# Mutating a minibinder against an Akkermansia methyltransferase

The target is a methyltransferase from Akkermansia, possibly a single domain of it.

Target sequence: MRIISGKAGGITLSVPKGEVRPTTDRVREAVFSILNPLMDRADVLDLFAGSGAFGLEALSRGARDARMVDFSRLSCAAARANLVKTGLEGGTVIQGDAVQFVRRELLAGRKYDIIFADPPYCKGPADRDFIVELAEAGVAGLLKGGGVFIAEVQEGWGTGREGAAEIDGLNLVDTRRYGKNMLLFYQLPEK

Starting binder: SEEESIEEQIEKDEKELKRLKKKLKKLKKEKAKVEKKLEAAEAAGDGEEEEKLFQASVEVLAKIIFNILKIRNTKERIKRKRRQQ

Folding the sequences together gives this model.
């Protein structure tokens, strides 16, 4: 895993043990090309940060700050080490549950230009569906106008449930498919 | 310019907002056309056309996002100027 572009382009990131979700360089480049209009001095939230790859890429490309949330102590340690390794400023790593963090951010009145969520796969009915939980927690309320919420899910997510791909207060504006995965892009409704 | 009233500035912003909303509709139509062509290229197994259309779809979505940001910014300017009257 490496930063593709910007101030820290080409720097290899340390990856936490046991959590490997390889997004190809091609897909990451496409995501950040799509987000380019928002990048300059953007406020970024990375809700399942892992090694911090998404948040660090955003900082490398000119984001003002990136808050990188992960439940795993080891992932947070790796993300913090990667901040040091890249020399990027504006990064904050927060250990915690992503859904509870969203609720706290809403109470604090904070808003973001870009919110990214790449949660663990929902492998069966007993697993948490974190995208549904984020929607129910009100993640739409954390977006600035014109901001983008991006969710990574497995192919077929939401097709077996009526309204499952919908998020209250957000429009699904794009779906990008790659391998067994999809990226879902959401924005606040236009008025 | 040097001596525009607040009311004149608001009128200019409202015209810009109308223009941006029109452009957004055009961009959404363009996106839908590119997506249909991409589906057809995928079904035909035309990998070169598929890659070209994939990149076009990225570009048009970026334009939509930029346009929506400009709409937000224009609305905020209008709101701010109206509070100053």
């Amino acid at each position: 895993m490496r930063i593709i572009s910007g101030k820290a382009g080409g720097i290899t990131l340390s990856v936490p043990k046991g959590e490997v979700r390889p997004t190809t360089d091609r897909v990451r480049e496409a995501v950040f090309s799509i987000l380019n209009p928002l990048m300059d001095r953007a406020d970024v939230l990375d809700l399942f940060a892992g090694s911090g790859a998404f948040g660090l890429e955003a900082l490398s490309r000119g984001a003002r700050d990136a808050r990188m949330v992960d439940f795993s102590r080891l992932s947070c340690a790796a993300a913090r080490a990667n901040l040091v390794k890249t020399g990027l400023e504006g990064g904050t790593v927060i250990q915690g549950d992503a859904v509870q963090f969203v609720r706290r951010e809403l109470l604090a009145g904070r808003k973001y230009d870009i919110i990214f969520a790449d949660p663990p796969y929902c492998k069966g009915p007993a697993d948490r569906d974190f995208i549904v939980e984020l929607a129910e927690a009100g993640v739409a309320g954390l977006l600035k106008g014109g901001g983008v919420f991006i969710a990574e899910v497995q192919e077929g997510w939401g097709t077996g449930r009526e309204g499952a791909a919908e998020i209250d207060g957000l429009n699904l504006v794009d779906t990008r498919r790659y391998g067994k995965n999809m990226l879902l892009f959401y924005q606040l409704p236009e008025k | 310019s040097e001596e525009e009233s607040i009311e004149e500035q608001i009128e200019k912003d409202e015209k810009e907002l109308k223009r941006l909303k029109k452009k957004l509709k055009k961009l959404k139509k363009e996106k839908a056309k590119v997506e249909k062509k991409l589906e057809a290229a995928e079904a035909a197994g035309d990998g070169e056309e598929e890659e070209k259309l994939f990149q076009a779809s990225v570009e048009v979505l970026a334009k939509i996002i930029f346009n929506i940001l400009k709409i937000r910014n224009t609305k905020e300017r209008i709101k701010r100027k109206r509070r100053q009257q």

All structures and binding changes here are computer predictions, not measurements.

## Step 1: K28V + K31T

The starting binder is the first template. In its first helix, K28 forms a salt bridge with the target's E190, while K31 forms one with D174 and hydrogen-bonds to the V173 backbone.

The variant is expected to be a much weaker binder and is dropped. No reliable pose emerges. Short, neutral side chains probably cannot replace the lysines' reach toward these acidic residues.

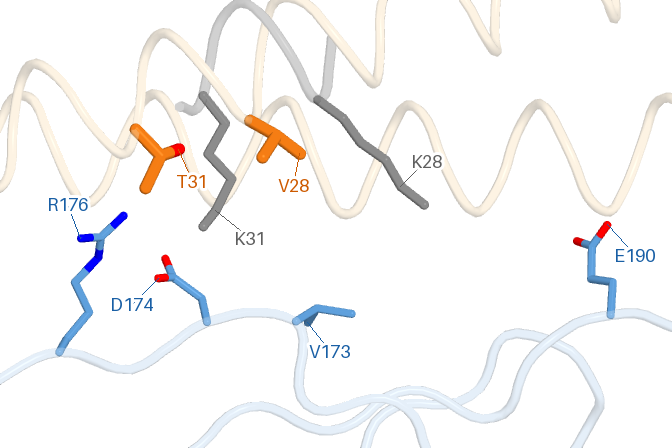
K31T and K28V near the target's V173, D174, R176 and E190, with old side chains gray, new ones orange and target residues blue. Throughout, dashed lines are the polar contacts of just the one model drawn; the text counts only contacts that most of the models share.

## Step 2: A62P + L69I

In the binder's second helix, A62 rests on the target's I34 and P37, and L69 on its L38.

Much weaker binding is expected, so the template stays. The complex cannot be modelled with confidence. Proline lacks the amide hydrogen a helix needs and may distort this one, although L69I could also contribute.

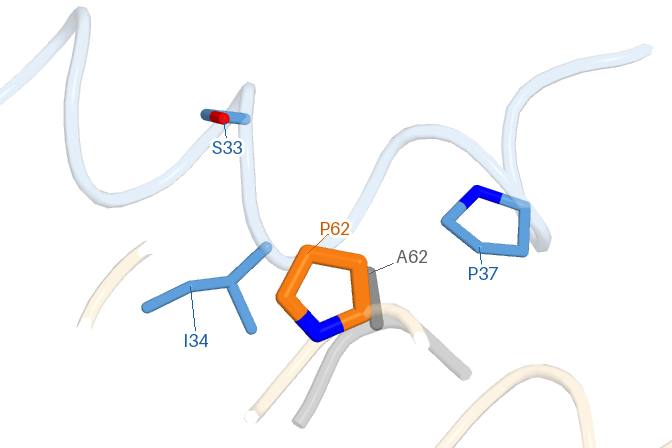
A62P beside the target's S33, I34 and P37.

## Step 3: A62V + K75H

Binder A62 sits against the target's I34 and P37. Farther along the same helix, K75 only grazes the target's K191.

This pair is expected to make a much weaker binder and is discarded. Again the placement is uncertain. A branched valine may crowd a spot that fits alanine, but its effect cannot be separated from the histidine's.

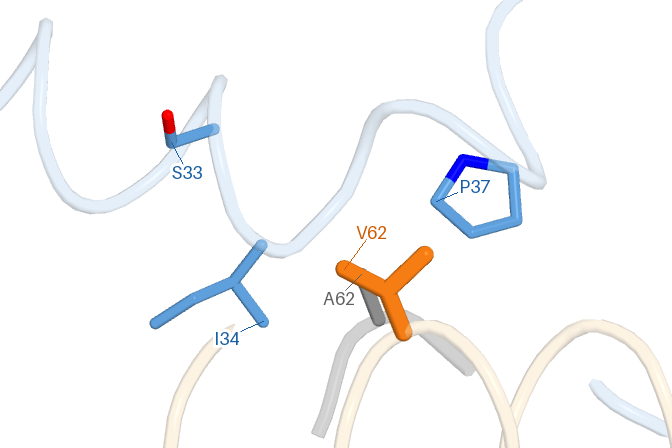
A62V with the target's S33, I34 and P37.

## Step 4: F54I + L69P

Toward opposite ends of the second helix, F54 lies on the target's A30 and L69 on its L38.

The result is expected to be a much weaker binder, leaving the template unchanged. I54 finds no lasting partner, and P69 touches the target's G146. Binder I65 and F66 gain contacts, but the salt bridges from K28 to the target's E190 and from E51 to its R26 disappear. A smaller side chain at 54 and a proline-strained helix plausibly shift the pose.

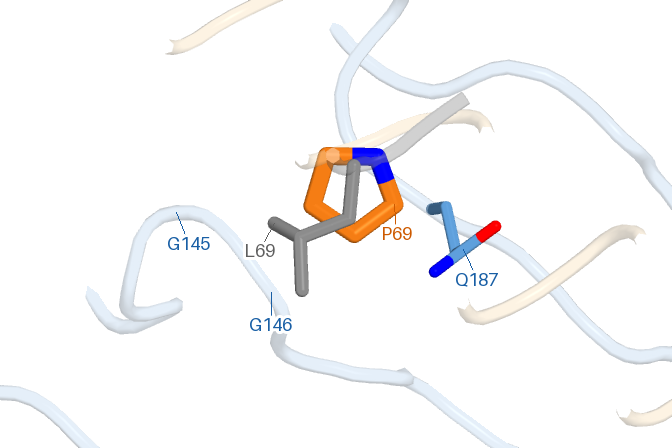
L69P near the target's G145, G146 and Q187, with the old binder laid onto the new pose.

## Step 5: F54Y + L69Y

The same binder positions change: F54, which contacts the target's A30, and L69, which contacts its L38.

This variant is expected to be a stronger binder and becomes the template. Y54 packs against and hydrogen-bonds to the target's Y178, while Y69 spans its L38 and G146. Binder I65 gains the target's Q187 and F66 gains L38, though some packing on I34 goes. Those gains also appear in step 4, so the tyrosines' own broad contacts are the likelier explanation. Neither can be credited alone.

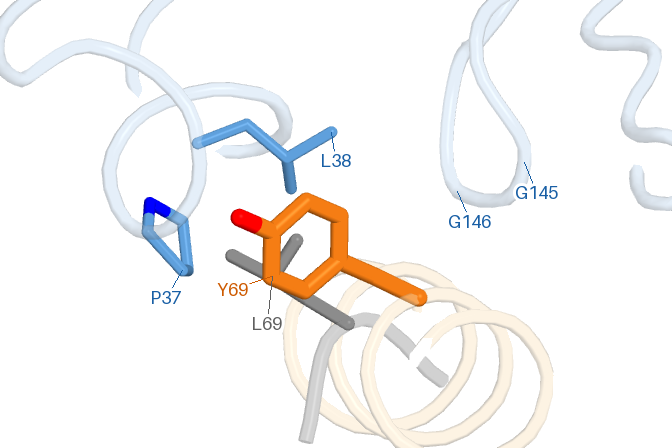
L69Y among the target's P37, L38, G145 and G146.

## Step 6: I65L + F66Y

Midway along the second helix, I65 packs against the target's L38 and Q187, with a backbone hydrogen bond to the latter. F66 covers the target's P37 and L38.

The expectation is a weaker binder, and neither mutation is kept. L65 touches the target's V148 and Q187 without the hydrogen bond, and Y66 retains only P37. Both leave L38, suggesting that this hydrophobic patch is sensitive to side-chain shape.

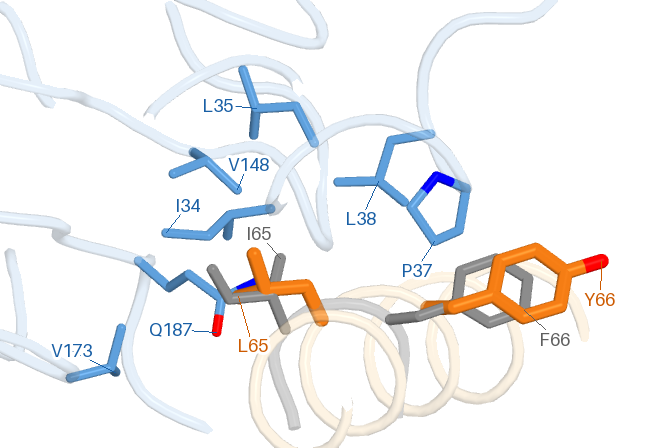
I65L and F66Y with the target's I34, P37, L38, V148 and Q187.

## Step 7: I68T + R72Q

Binder I68 leans on the target's Q187. R72 hydrogen-bonds to the backbone of the target's G145 and P189 and lies against G145 and L188.

Binding is expected to be about the same, and the template stands. T68 still meets Q187, while Q72 lies against G145 and G146 without arginine's hydrogen bonds. New packing by binder V58 and I65 on the target's I34 and V148 may offset the losses.

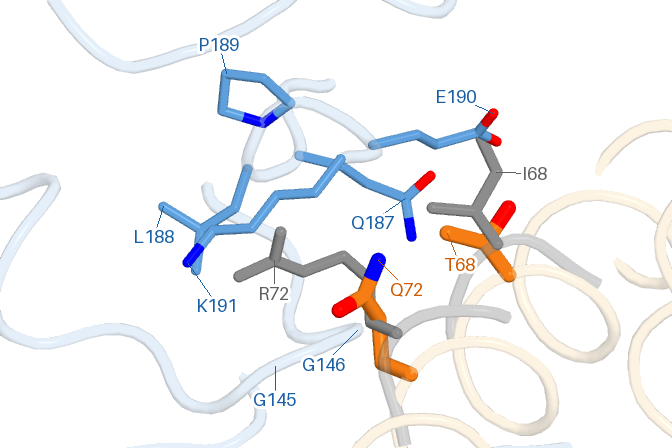
R72Q and I68T near the target's G145, G146, Q187, L188 and P189.

## Step 8: E51L + A62P

Early in the second helix, E51 forms a salt bridge with the target's R26. A62 contacts the target's I34 and P37.

A much weaker binder is expected, and the pair is set aside. As with the earlier A62P variant, no dependable pose appears. Helix distortion is a likely shared cause, and leucine also removes the charge that complements R26.

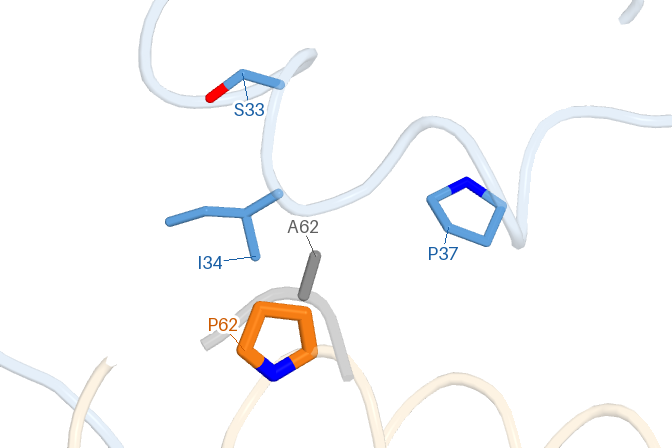
A62P facing the target's S33, I34 and P37.

## Step 9: K28P + I65V

In this template, binder K28 only brushes the target's E190. I65 packs against the target's L38 and Q187 and makes a backbone hydrogen bond to Q187.

The variant is expected to be a weaker binder and is not adopted. P28 has no consistent contact. V65 keeps L38 and the hydrogen bond but loses the Q187 packing, and binder F66 and R72 lose contacts too. Valine may underfill the site, while proline may disturb the first helix.

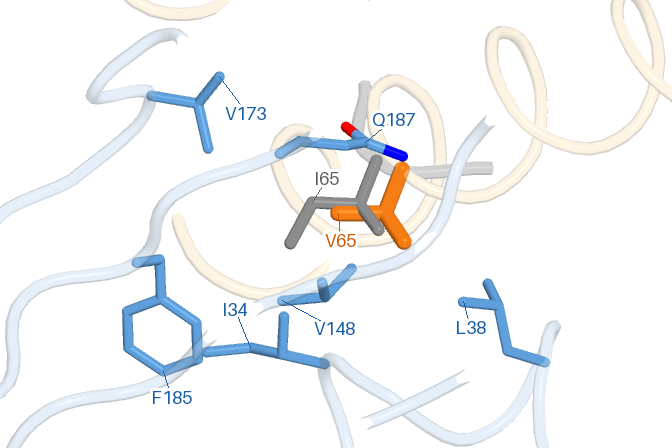
I65V with the target's I34, L38, V148, F185 and Q187.

## Step 10: K21R + V58I

K21, in the binder's first helix, has no regular target partner. V58, in the second, sits loosely near the target's A30, S33, I34 and R176.

Together these are expected to give a stronger binder, which becomes the template. R21 hydrogen-bonds to the backbone of the target's E190, and I58 settles on its A30. Arginine's reach and isoleucine's extra carbon may each close a gap, though their shares are unknown.

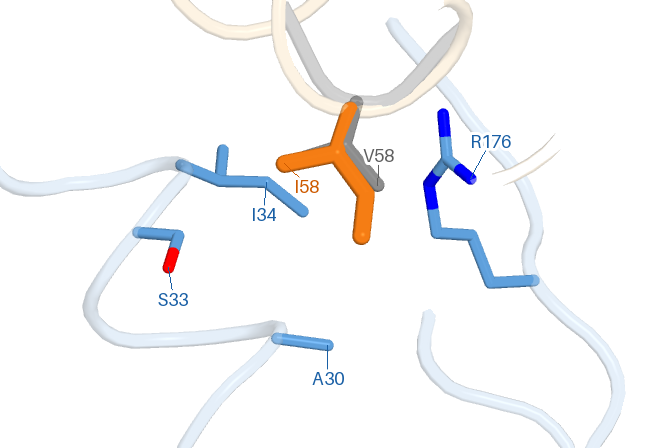
V58I among the target's A30, S33, I34 and R176.

## Step 11: S57E + F66M

Binder S57 hydrogen-bonds to the target's R176 through both side chain and backbone. F66 covers the target's P37 and L38.

The design is expected to be a much weaker binder and is dropped. E57 forms a salt bridge with R176 but also approaches the target's negative D174, and M66 keeps only P37. Charge repulsion, lost hydrogen bonds and reduced cover of L38 may outweigh the new ion pair.

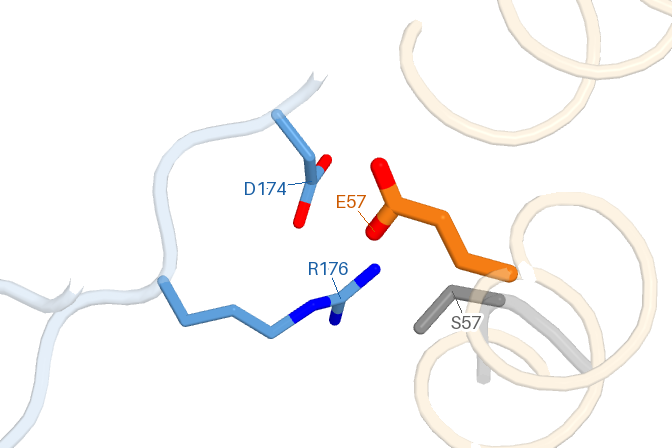
S57E beside the target's D174 and R176.

## Step 12: K70Q + I71Q

In the second helix, K70 has no persistent target contact, while I71 lies against the target's E190.

Here a much weaker binder is expected, so the template holds. Neither glutamine engages the target steadily. Binder L24 also leaves E190, and I65 trades the target's Q187 for V148. The hydrophobic I71 may help seat the target's tail, though K70Q could matter indirectly.

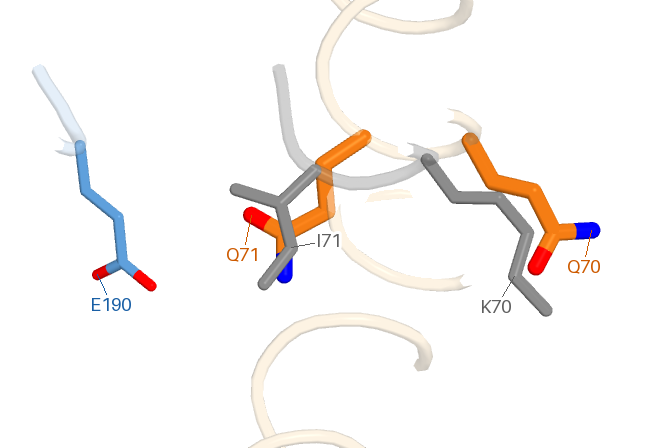
I71Q and K70Q near the target's E190.

## Step 13: L61I + A62G

Binder L61 lies between the target's I34 and D174, and neighboring A62 rests on I34.

The variant is expected to bind about as well as the template, which is retained. I61 keeps both partners, while G62 only skims I34 and P37. Binder K31 loses its packing on D174, and S57 its backbone bond to the target's R176. The site apparently accepts a similar hydrophobe at 61 and a smaller residue at 62.

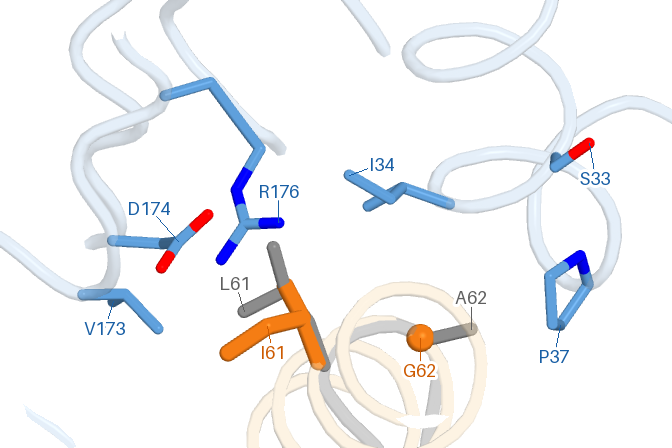
L61I and A62G with the target's I34, P37, D174 and R176.

## Step 14: L61R + N73H

Binder L61 contacts the target's I34 and D174. Later in the helix, N73 is only marginally in contact with the target's G146.

This combination is expected to be a much weaker binder and is discarded. R61 keeps leucine's partners, adds a salt bridge to D174 and hydrogen-bonds to the target's T175 backbone, but sits near its positive R176. H73 hydrogen-bonds to the G145 backbone. Repulsion and the cost of placing charge against hydrophobic I34 may outweigh these additions.

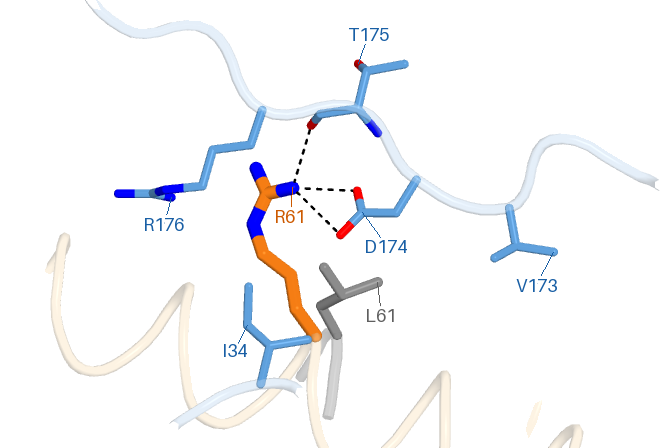
L61R among the target's I34, D174, T175 and R176.

## Step 15: R21K + R72K

Binder R21 hydrogen-bonds to the backbone of the target's E190. R72 does so with the target's G145 and P189, and packs against G145, G146 and L188.

Despite the conserved charges, a much weaker binder is expected, and both arginines stay. K21 loses its partner. K72 keeps the packing and the P189 bond and reaches E190, but loses the G145 bond. Since the Q72 variant holds level without that bond, position 21 may matter more, though this is not isolated.

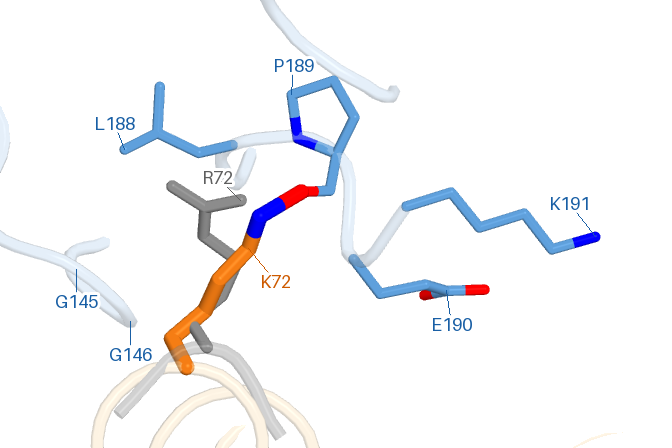
R72K near the target's G145, G146, L188, P189 and E190.

## Step 16: I68Q + K75Q

Binder I68 packs against the target's V173 and Q187. K75 hydrogen-bonds to the backbone of the target's E190 and K191 and lies along K191.

The variant is expected to be a weaker binder and is not kept. Q68 retains only Q187, Q75 hardly reaches the tail, and binder I65 loses Q187. As the T68 variant holds level, the lost lysine bonds may be the larger cost, although glutamine could fit 68 less well than threonine.

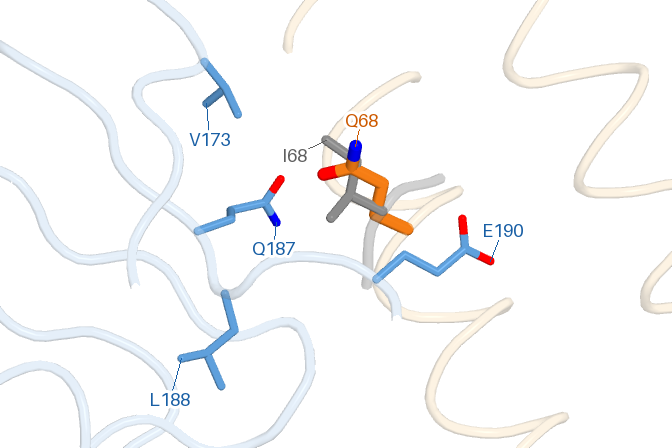
I68Q with the target's V173, Q187, L188 and E190.

## The final design and what the target wants

The best design is the template from step 10, carrying K21R + F54Y + V58I + L69Y. It is expected to be a stronger binder than the start, with a confidently predicted interface.

Final binder: SEEESIEEQIEKDEKELKRLRKKLKKLKKEKAKVEKKLEAAEAAGDGEEEEKLYQASIEVLAKIIFNIYKIRNTKERIKRKRRQQ

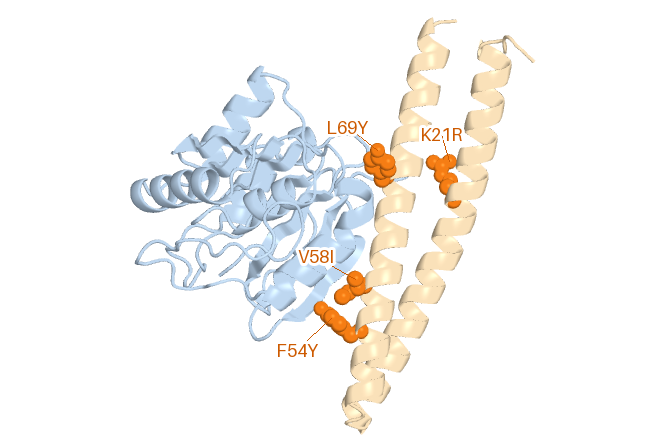
The whole final complex, with the target pale blue, the binder pale orange and side chains that differ from the start as orange spheres.

Because mutations come in pairs, preferences at single positions are inferences. The predictions favor an unbroken second helix laying hydrophobic side chains along the target's A30, I34, P37 and L38: isoleucine at 58 and 65, leucine or isoleucine at 61, alanine or glycine at 62, and phenylalanine at 66. Tyrosines flank this core, with Y54 on the target's R26 in the final model and Y69 on its L38 and G146.

Around the core, the predictions favor complementary polar groups: binder E51 for the target's R26, S57 for R176, K31 for D174 and K28 for E190. The target's tail is best met by R21 and K75 bonding to its backbone and by L24 and I71 packing on E190. Binder I68 and R72 also sit in the interface but tolerate joint replacement with threonine and glutamine.

The predictions disfavor proline in either helix, valine at 62, and reshaping 65 or 66. They also disfavor charge at 57 or 61, where the target's D174 and R176 lie so close that attracting one risks repelling the other.